Side-chain substitutions in a minibinder against an ErfK/SrfK transpeptidase

The target was the lipoprotein-anchoring transpeptidase ErfK/SrfK from Sphingomonadales, or possibly one domain of it. The site was a largely nonpolar surface of β-strands and neighboring loops, faced by a 66-residue binder of two helices. All structures and effects on binding described here were computed, not measured.

Target sequence: MRWLVLILAAAAAGGLYAAQSPLVAHSAQVTAKPVAAIAAAPIGSEDRITLTPQQRREASAEGGFRQVPLSLLRVNRRMHYGDFEWNDEGVPAGPITIRVDLRTQLLSVFRGGHEIGTAVALYGADSKETPLGSFPVLWKGKDHRSSLYDAPMPFTLRLTGDGVAIHGSNVRWGAATHGCVGVPTEFARHLFAQAKVGDVVTIVRTPSPGPKATG

Starting binder: MKIIRRKNRAEYYGLLGIYDYLANKLIEMVDNGVDTQSPEYQEIAELVDDTYKRIEAIEEADEKEQ

Predicted structure:
Amino acid sequence: MRWLVLILAAAAAGGLYAAQSPLVAHSAQVTAKPVAAIAAAPIGSEDRITLTPQQRREASAEGGFRQVPLSLLRVNRRMHYGDFEWNDEGVPAGPITIRVDLRTQLLSVFRGGHEIGTAVALYGADSKETPLGSFPVLWKGKDHRSSLYDAPMPFTLRLTGDGVAIHGSNVRWGAATHGCVGVPTEFARHLFAQAKVGDVVTIVRTPSPGPKATG
Amino acid sequence: MKIIRRKNRAEYYGLLGIYDYLANKLIEMVDNGVDTQSPEYQEIAELVDDTYKRIEAIEEADEKEQ
């Protein structure tokens, strides 16, 4: 049995320098409060929380970010099962990255370091655990149906050859998946429109916080 | 289970093999920390997408002829 294999070579790319401007700085140090209210913020704030340099370092240390995060969507409420926010107003077009934290059950979509979407997600815990790691989107299926479970999987983004995907589902308390990441269907539609084959999904499980330090 | 007669069987199964190779290459590049914005990554990702779409088009065409 004979196969013809085609191998393509890629071209190299160059790098650039950043310009530096002198500034007359300063006055009182801007004491940036930690954004303790990322999950719950006062009404009347802007749609985004801009991360301070310290918060960006903390986020990088937490892991699962393909780019250093620059801003998060301000959510003025606690998010529950079935909840999501999508807002890419003012965020330049470009490639996206996706982060899923199984501890918090939050999926985040970033473009240029700016969160443009976030949702409560279901994951697999019983018969098949959702894998940790970084996964490229391998294919997209708008109206996919699981052959194994004969169930609709709208707006599917396939992550692994053995069937792990992000897809729309009825995200409710007590529901679980067979290893897939289920998000509200309307959120999945937004994500599907932005995602491309090769975009990376990073699935992490951040450790539980230690004993709370109050005061 | 539905059995679909393939009009272009050699092309179809050849594309399945090419897709499997390219998809596994993409996975390997991610595992090795290749910059996903690099030309070499993007070229493989485009080939994965194009190959899948060609497979999908054949499957759709064969189903319509049934």

In the binder's first helix, Y19 hydrogen-bonded to the backbone of target L138, while L26, I27 and V30 gathered around target P136. Loop residues T36 and Q37 met target V200 and P95, respectively. In the second helix, Y41 hydrogen-bonded to the backbone of target G198, V48 and D49 lay against target V197, and Y52 met target W139. Each round altered the best design so far, called the template. Residues belong to the binder unless labelled as the target's.

Round 1 combined E40->D and E43->F, at positions without lasting contacts, with Y52->G beside target W139. The variant was predicted to bind more weakly. None of the new residues engaged the target, the binder shifted, and T36 left target V200. Losing a ring against the tryptophan was a plausible cause.

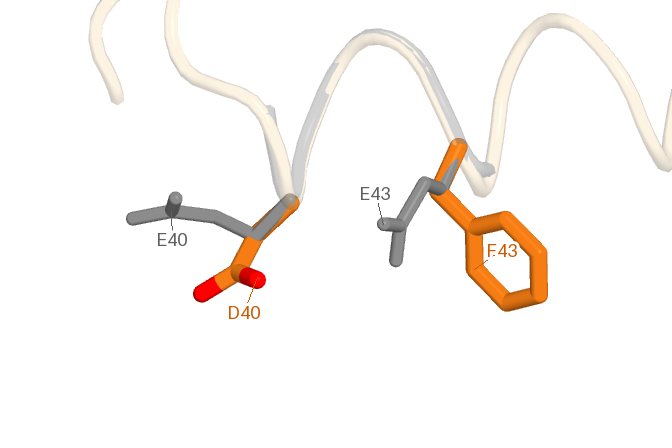
E43->F and E40->D are shown with old side chains gray and new ones orange; target residues, blue in close-ups, are too distant to appear here. Only one of the repeated predictions is pictured each time, with dashes for its possible hydrogen bonds; the text follows the consensus of the predictions, so the two can differ.

Round 2 made Y19->F, at the hydrogen bond to target L138, Y52->H beside target W139, and I58->V outside the interface. The set was predicted to boost binding and became the template. F19 and H52 both rested on target W139, and A23 and V48 gained contact with target L138, although T36 lost target V200. The added nonpolar packing may have outweighed the lost hydrogen bond.

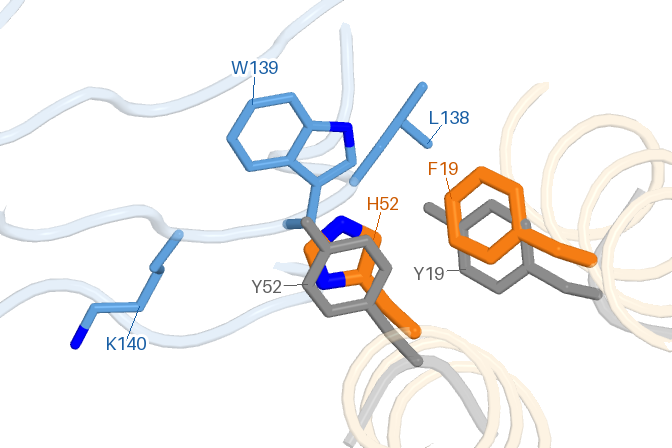
Y19->F and Y52->H are shown with target L138, W139 and K140.

Round 3 introduced V34->D, A45->L and H52->G. V34 had grazed target R66, A45 had grazed target V197 and G198, and H52 had met target W139. The calculation strongly disfavored the variant. No reliable placement emerged; leucine may have crowded the interface, while glycine again removed a ring.

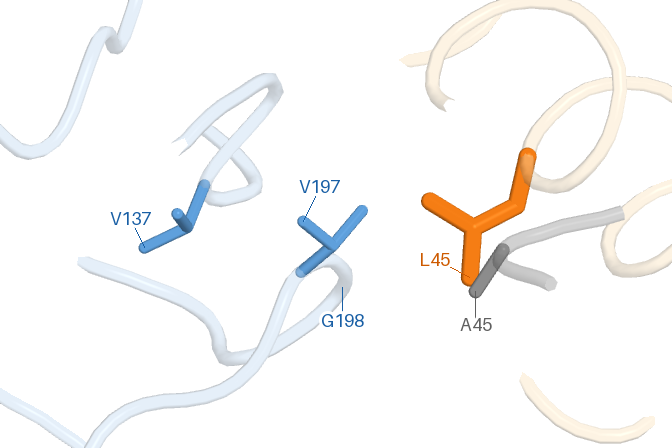
A45->L is shown with target V137, V197 and G198.

Round 4 made I27->T, against target P136 and L138, with T36->S near target R66, G198 and V200, and E56->M near target K140. Expected to be a stronger binder, this design became the template. T27 kept only target P136, S36 remained marginal, and M56 had no lasting partner. These contacts did not explain the gain.

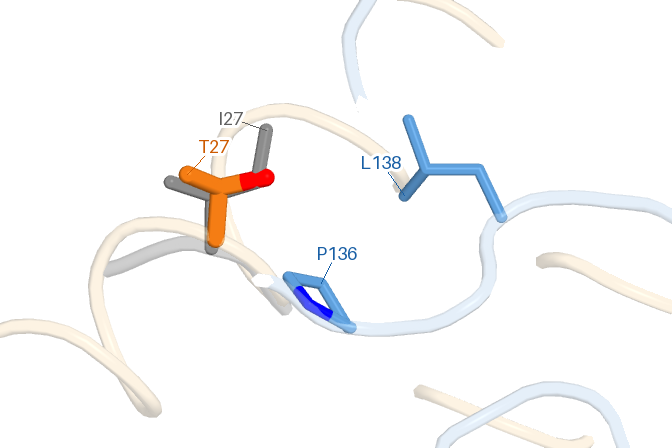
I27->T appears beside target P136 and L138.

Round 5 tested L26->M, V30->T and D31->L. L26 had touched target P136, V30 had nestled among target S134, F135, P136 and V200, and D31 had brushed target S134. The substitutions were predicted to diminish binding. M26 met target L138, T30 kept only target P136, and L31 met target S134. The binder shifted, gaining N-terminal contacts that apparently could not offset losses at Q37, Y41 and V48.

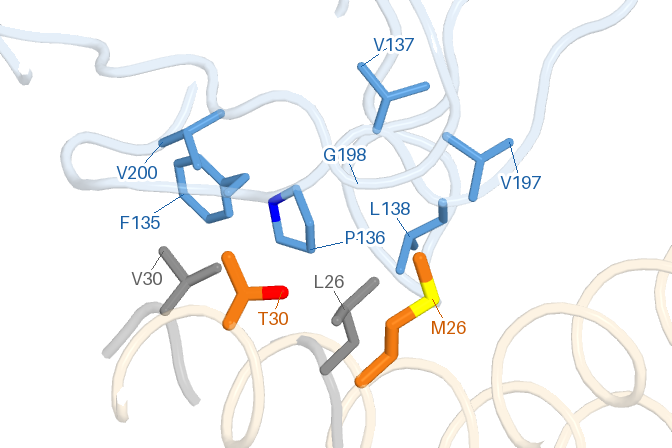
V30->T and L26->M appear with target F135, P136, L138 and V200.

Round 6 comprised T27->Y at target P136, D31->S near target S134, and H52->L at target W139. By the model, this variant was much less likely to bind. Y27 added target F135, S31 lost contact, and L52 stayed on the tryptophan. The contacts offered no clear explanation, though leucine may substitute poorly for a flat ring.

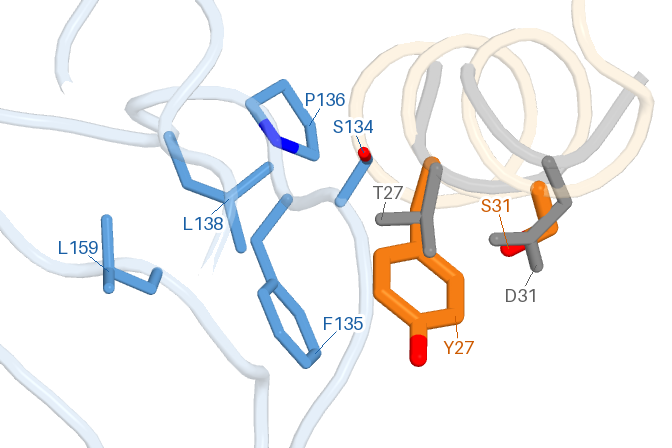
T27->Y and D31->S appear with target S134, F135 and P136.

Round 7 paired V30->T, in the cluster around target P136, with R9->D and A61->R, both outside the interface. Much weaker binding was predicted. T30 retained all of valine's partners, although the binder shifted. Threonine resembles valine in shape, so burying its hydroxyl may have been costly, but the charge changes could also have contributed.

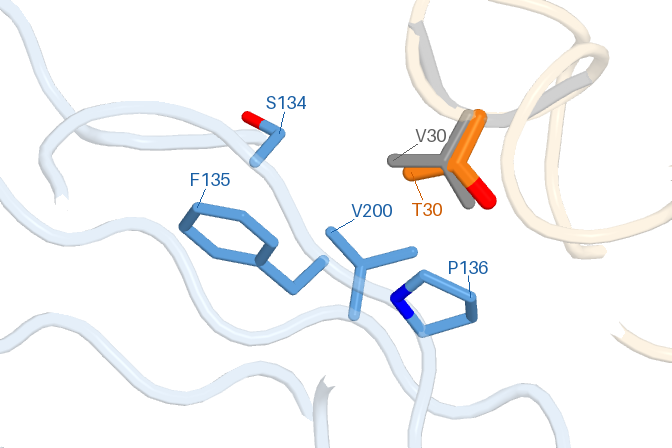
V30->T is shown with target S134, F135, P136 and V200.

Round 8 made S36->R near target G198 and V200, Y41->F at the hydrogen bond to target G198, and V48->F against target L138 and V197. The calculation heavily disfavored the combination and left its placement uncertain. F41 lacked the hydrogen-bonding hydroxyl, and the other new side chains may have been too bulky.

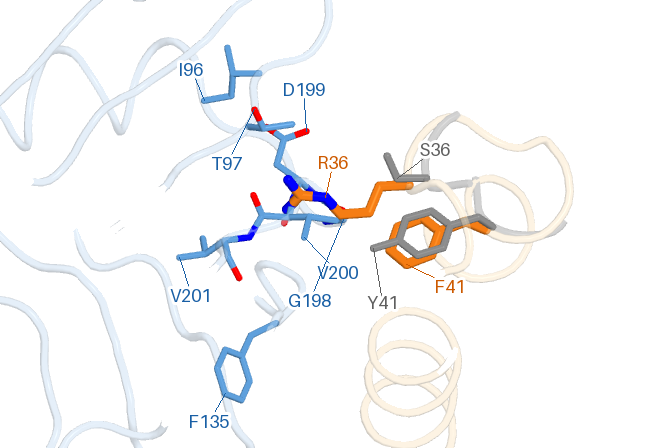
S36->R and Y41->F are overlaid on the template's pose near target G198, D199 and V200.

Round 9 enlarged residues with A23->M at target L138, V30->Y in the cluster around target P136, and S36->I near target V200. The result was expected to be a far weaker binder. It sat differently, with M23 reaching target L138, W139 and R158, Y30 keeping only target P136, and I36 meeting target P136, V197 and G198. The original fit probably could not accommodate the extra volume.

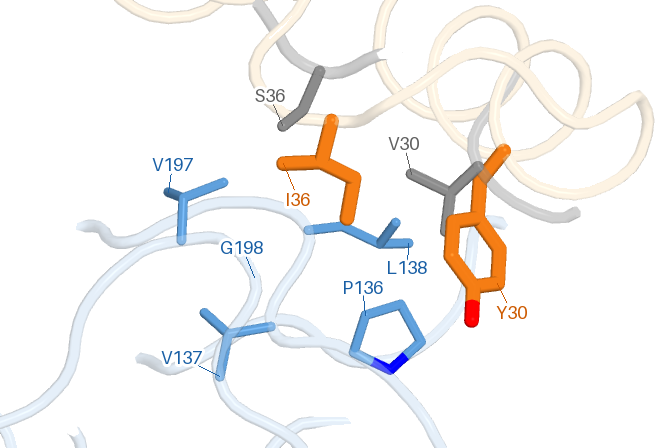
V30->Y and S36->I appear with target P136, V197 and G198.

Round 10 shortened residues with L26->V at target P136, Q37->A at target P95, and A45->G near target V197 and G198. This was predicted to diminish binding sharply. No dependable complex was obtained, perhaps because packing was lost and glycine loosened the helix.

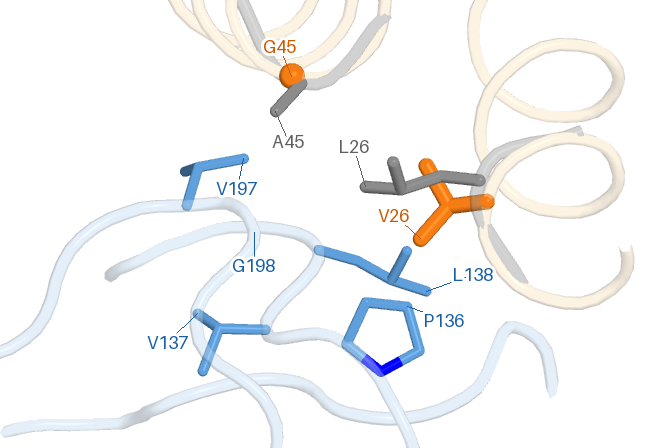
L26->V and A45->G are overlaid on the template's pose near target P136, V197 and G198.

Round 11 combined A23->V at target L138, D31->N near target S134, and A45->L near target V197 and G198. The variant was predicted to bind far more weakly. V23 and L45 packed against those same neighbors, N31 hydrogen-bonded to the backbone of target S134, and the V30 backbone bonded to target R66. However, V48 and D49 lost their contacts, suggesting that the larger residues pried the second helix away.

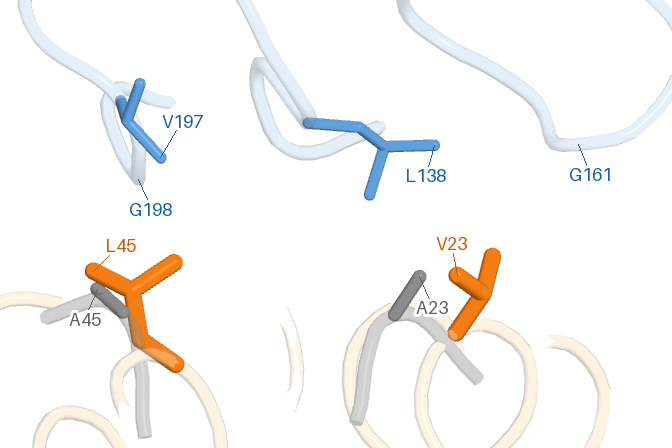
A23->V and A45->L appear with target L138, G161, V197 and G198.

Round 12 made D31->Q, near target S134, along with G14->A and E63->D outside the interface. Predicted binding was essentially unchanged, and the template was retained. Q31 only skimmed target S134 and F135, and the others stayed unengaged, consistent with mild changes at peripheral positions.

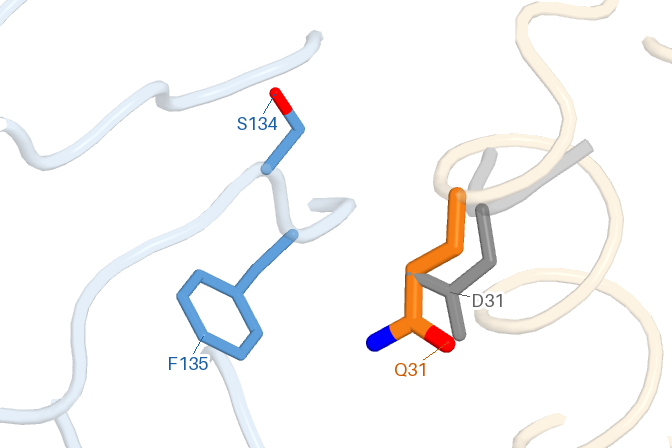
D31->Q appears beside target S134 and F135.

Round 13 altered both partners of target W139, through F19->Y and H52->E, and added V48->I at target L138 and V197. The model rated binding much less likely and could not place the binder reliably. A carboxylate may have been a poor replacement for a ring against tryptophan, though its effect was not isolated.

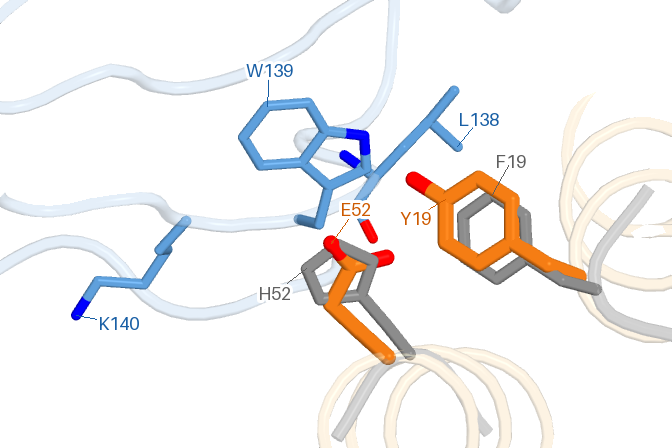
F19->Y and H52->E are overlaid on the template's pose near target L138, W139 and K140.

Round 14 tested A23->V at target L138, V30->Y in the cluster around target P136, and Y41->T at target G198. A much weaker binder was expected, with no well-defined arrangement. Tyrosine may have overfilled position 30, while threonine was probably too short to preserve the Y41 hydrogen bond.

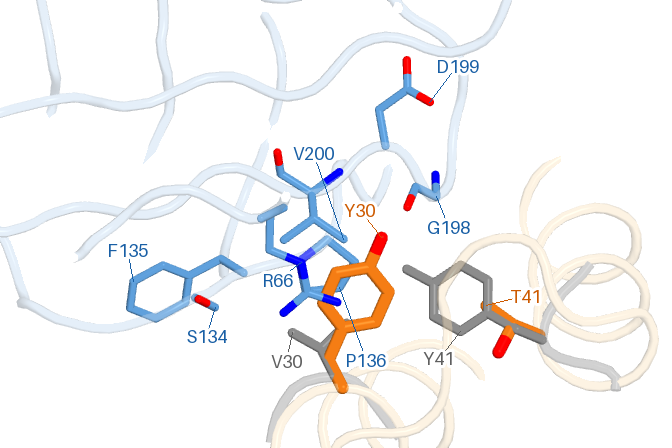
V30->Y and Y41->T are overlaid on the template's pose near target P136, G198 and V200.

Round 15 introduced F19->I and H52->I, both at target W139, with Q37->W at target P95. The calculation strongly disfavored the set. W37 spread across target Q67, P95 and T97, and I52 kept target W139, but I19 lost contact. Extra loop packing apparently could not compensate for removing both rings.

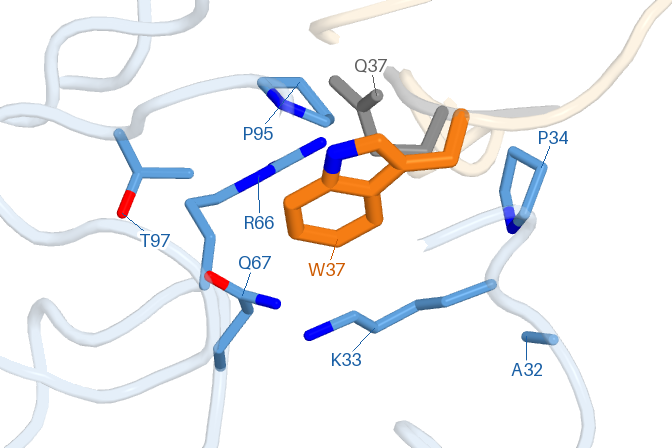
Q37->W is shown with target Q67, P95 and T97.

Round 16 made A23->W at target L138, V30->M in the cluster around target P136, and D49->W at target V197. These were predicted to diminish binding greatly. The model gave no trustworthy placement, possibly because the large side chains held the helices off the surface.

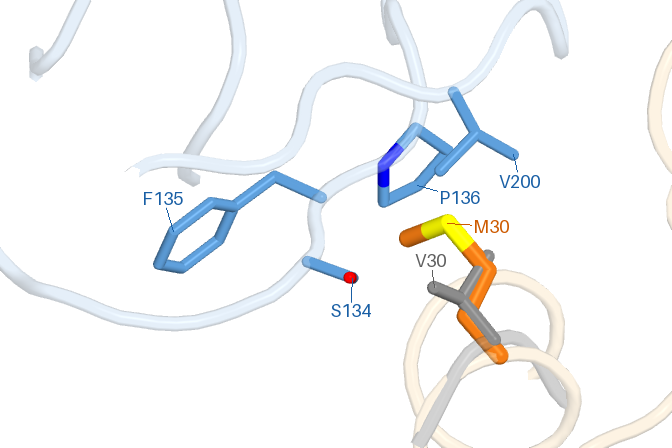
V30->M is overlaid on the template's pose near target S134, F135, P136 and V200.

Round 17 combined L26->A at target P136, S36->N near target G198 and V200, and A45->N near target V197 and G198. The variant was predicted to bind much more weakly, and its position was unresolved. Reduced cover of the proline and a polar amide beside target V197 were plausible causes.

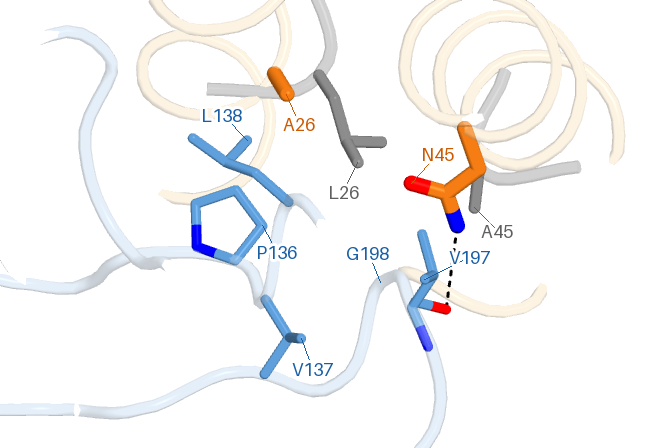
L26->A and A45->N appear with target P136, V197 and G198.

The best design overall came from round 4 and carried Y19->F, I27->T, T36->S, Y52->H, E56->M and I58->V. It was predicted to bind more tightly than the starting binder, with a confidently modelled interface.

Final binder: MKIIRRKNRAEYYGLLGIFDYLANKLTEMVDNGVDSQSPEYQEIAELVDDTHKRIMAVEEADEKEQ

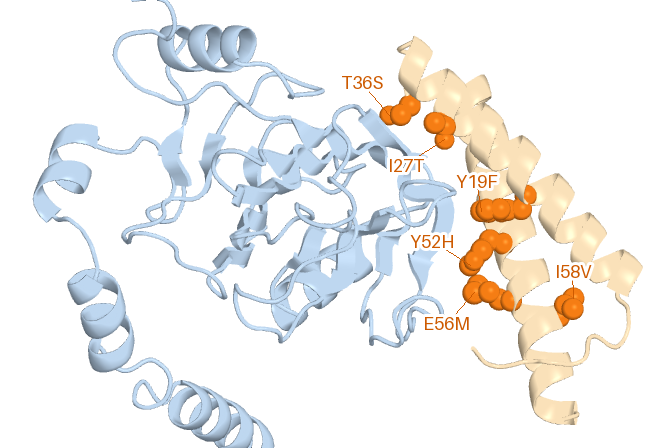
The final complex is shown with the target pale blue, the binder pale orange and the substituted side chains as orange spheres.

Because substitutions always came in groups, preferences at single positions remained inferences. The predictions favored rings at binder positions 19 and 52, here phenylalanine and histidine, against target W139. They favored L26, T27 and a compact, nonpolar V30 around target P136, with alanine at 23 and 45, where the helices approached the target closely. Y41 supplied a hydroxyl to the backbone of target G198, V48 bridged target L138 and V197, and Q37 and D49 added packing on target P95 and V197, respectively. The predictions argued against enlarging positions 23, 30, 45 or 48, making position 30 polar, shortening L26, or removing the Y41 hydroxyl or the rings beside target W139, even when new contacts appeared elsewhere.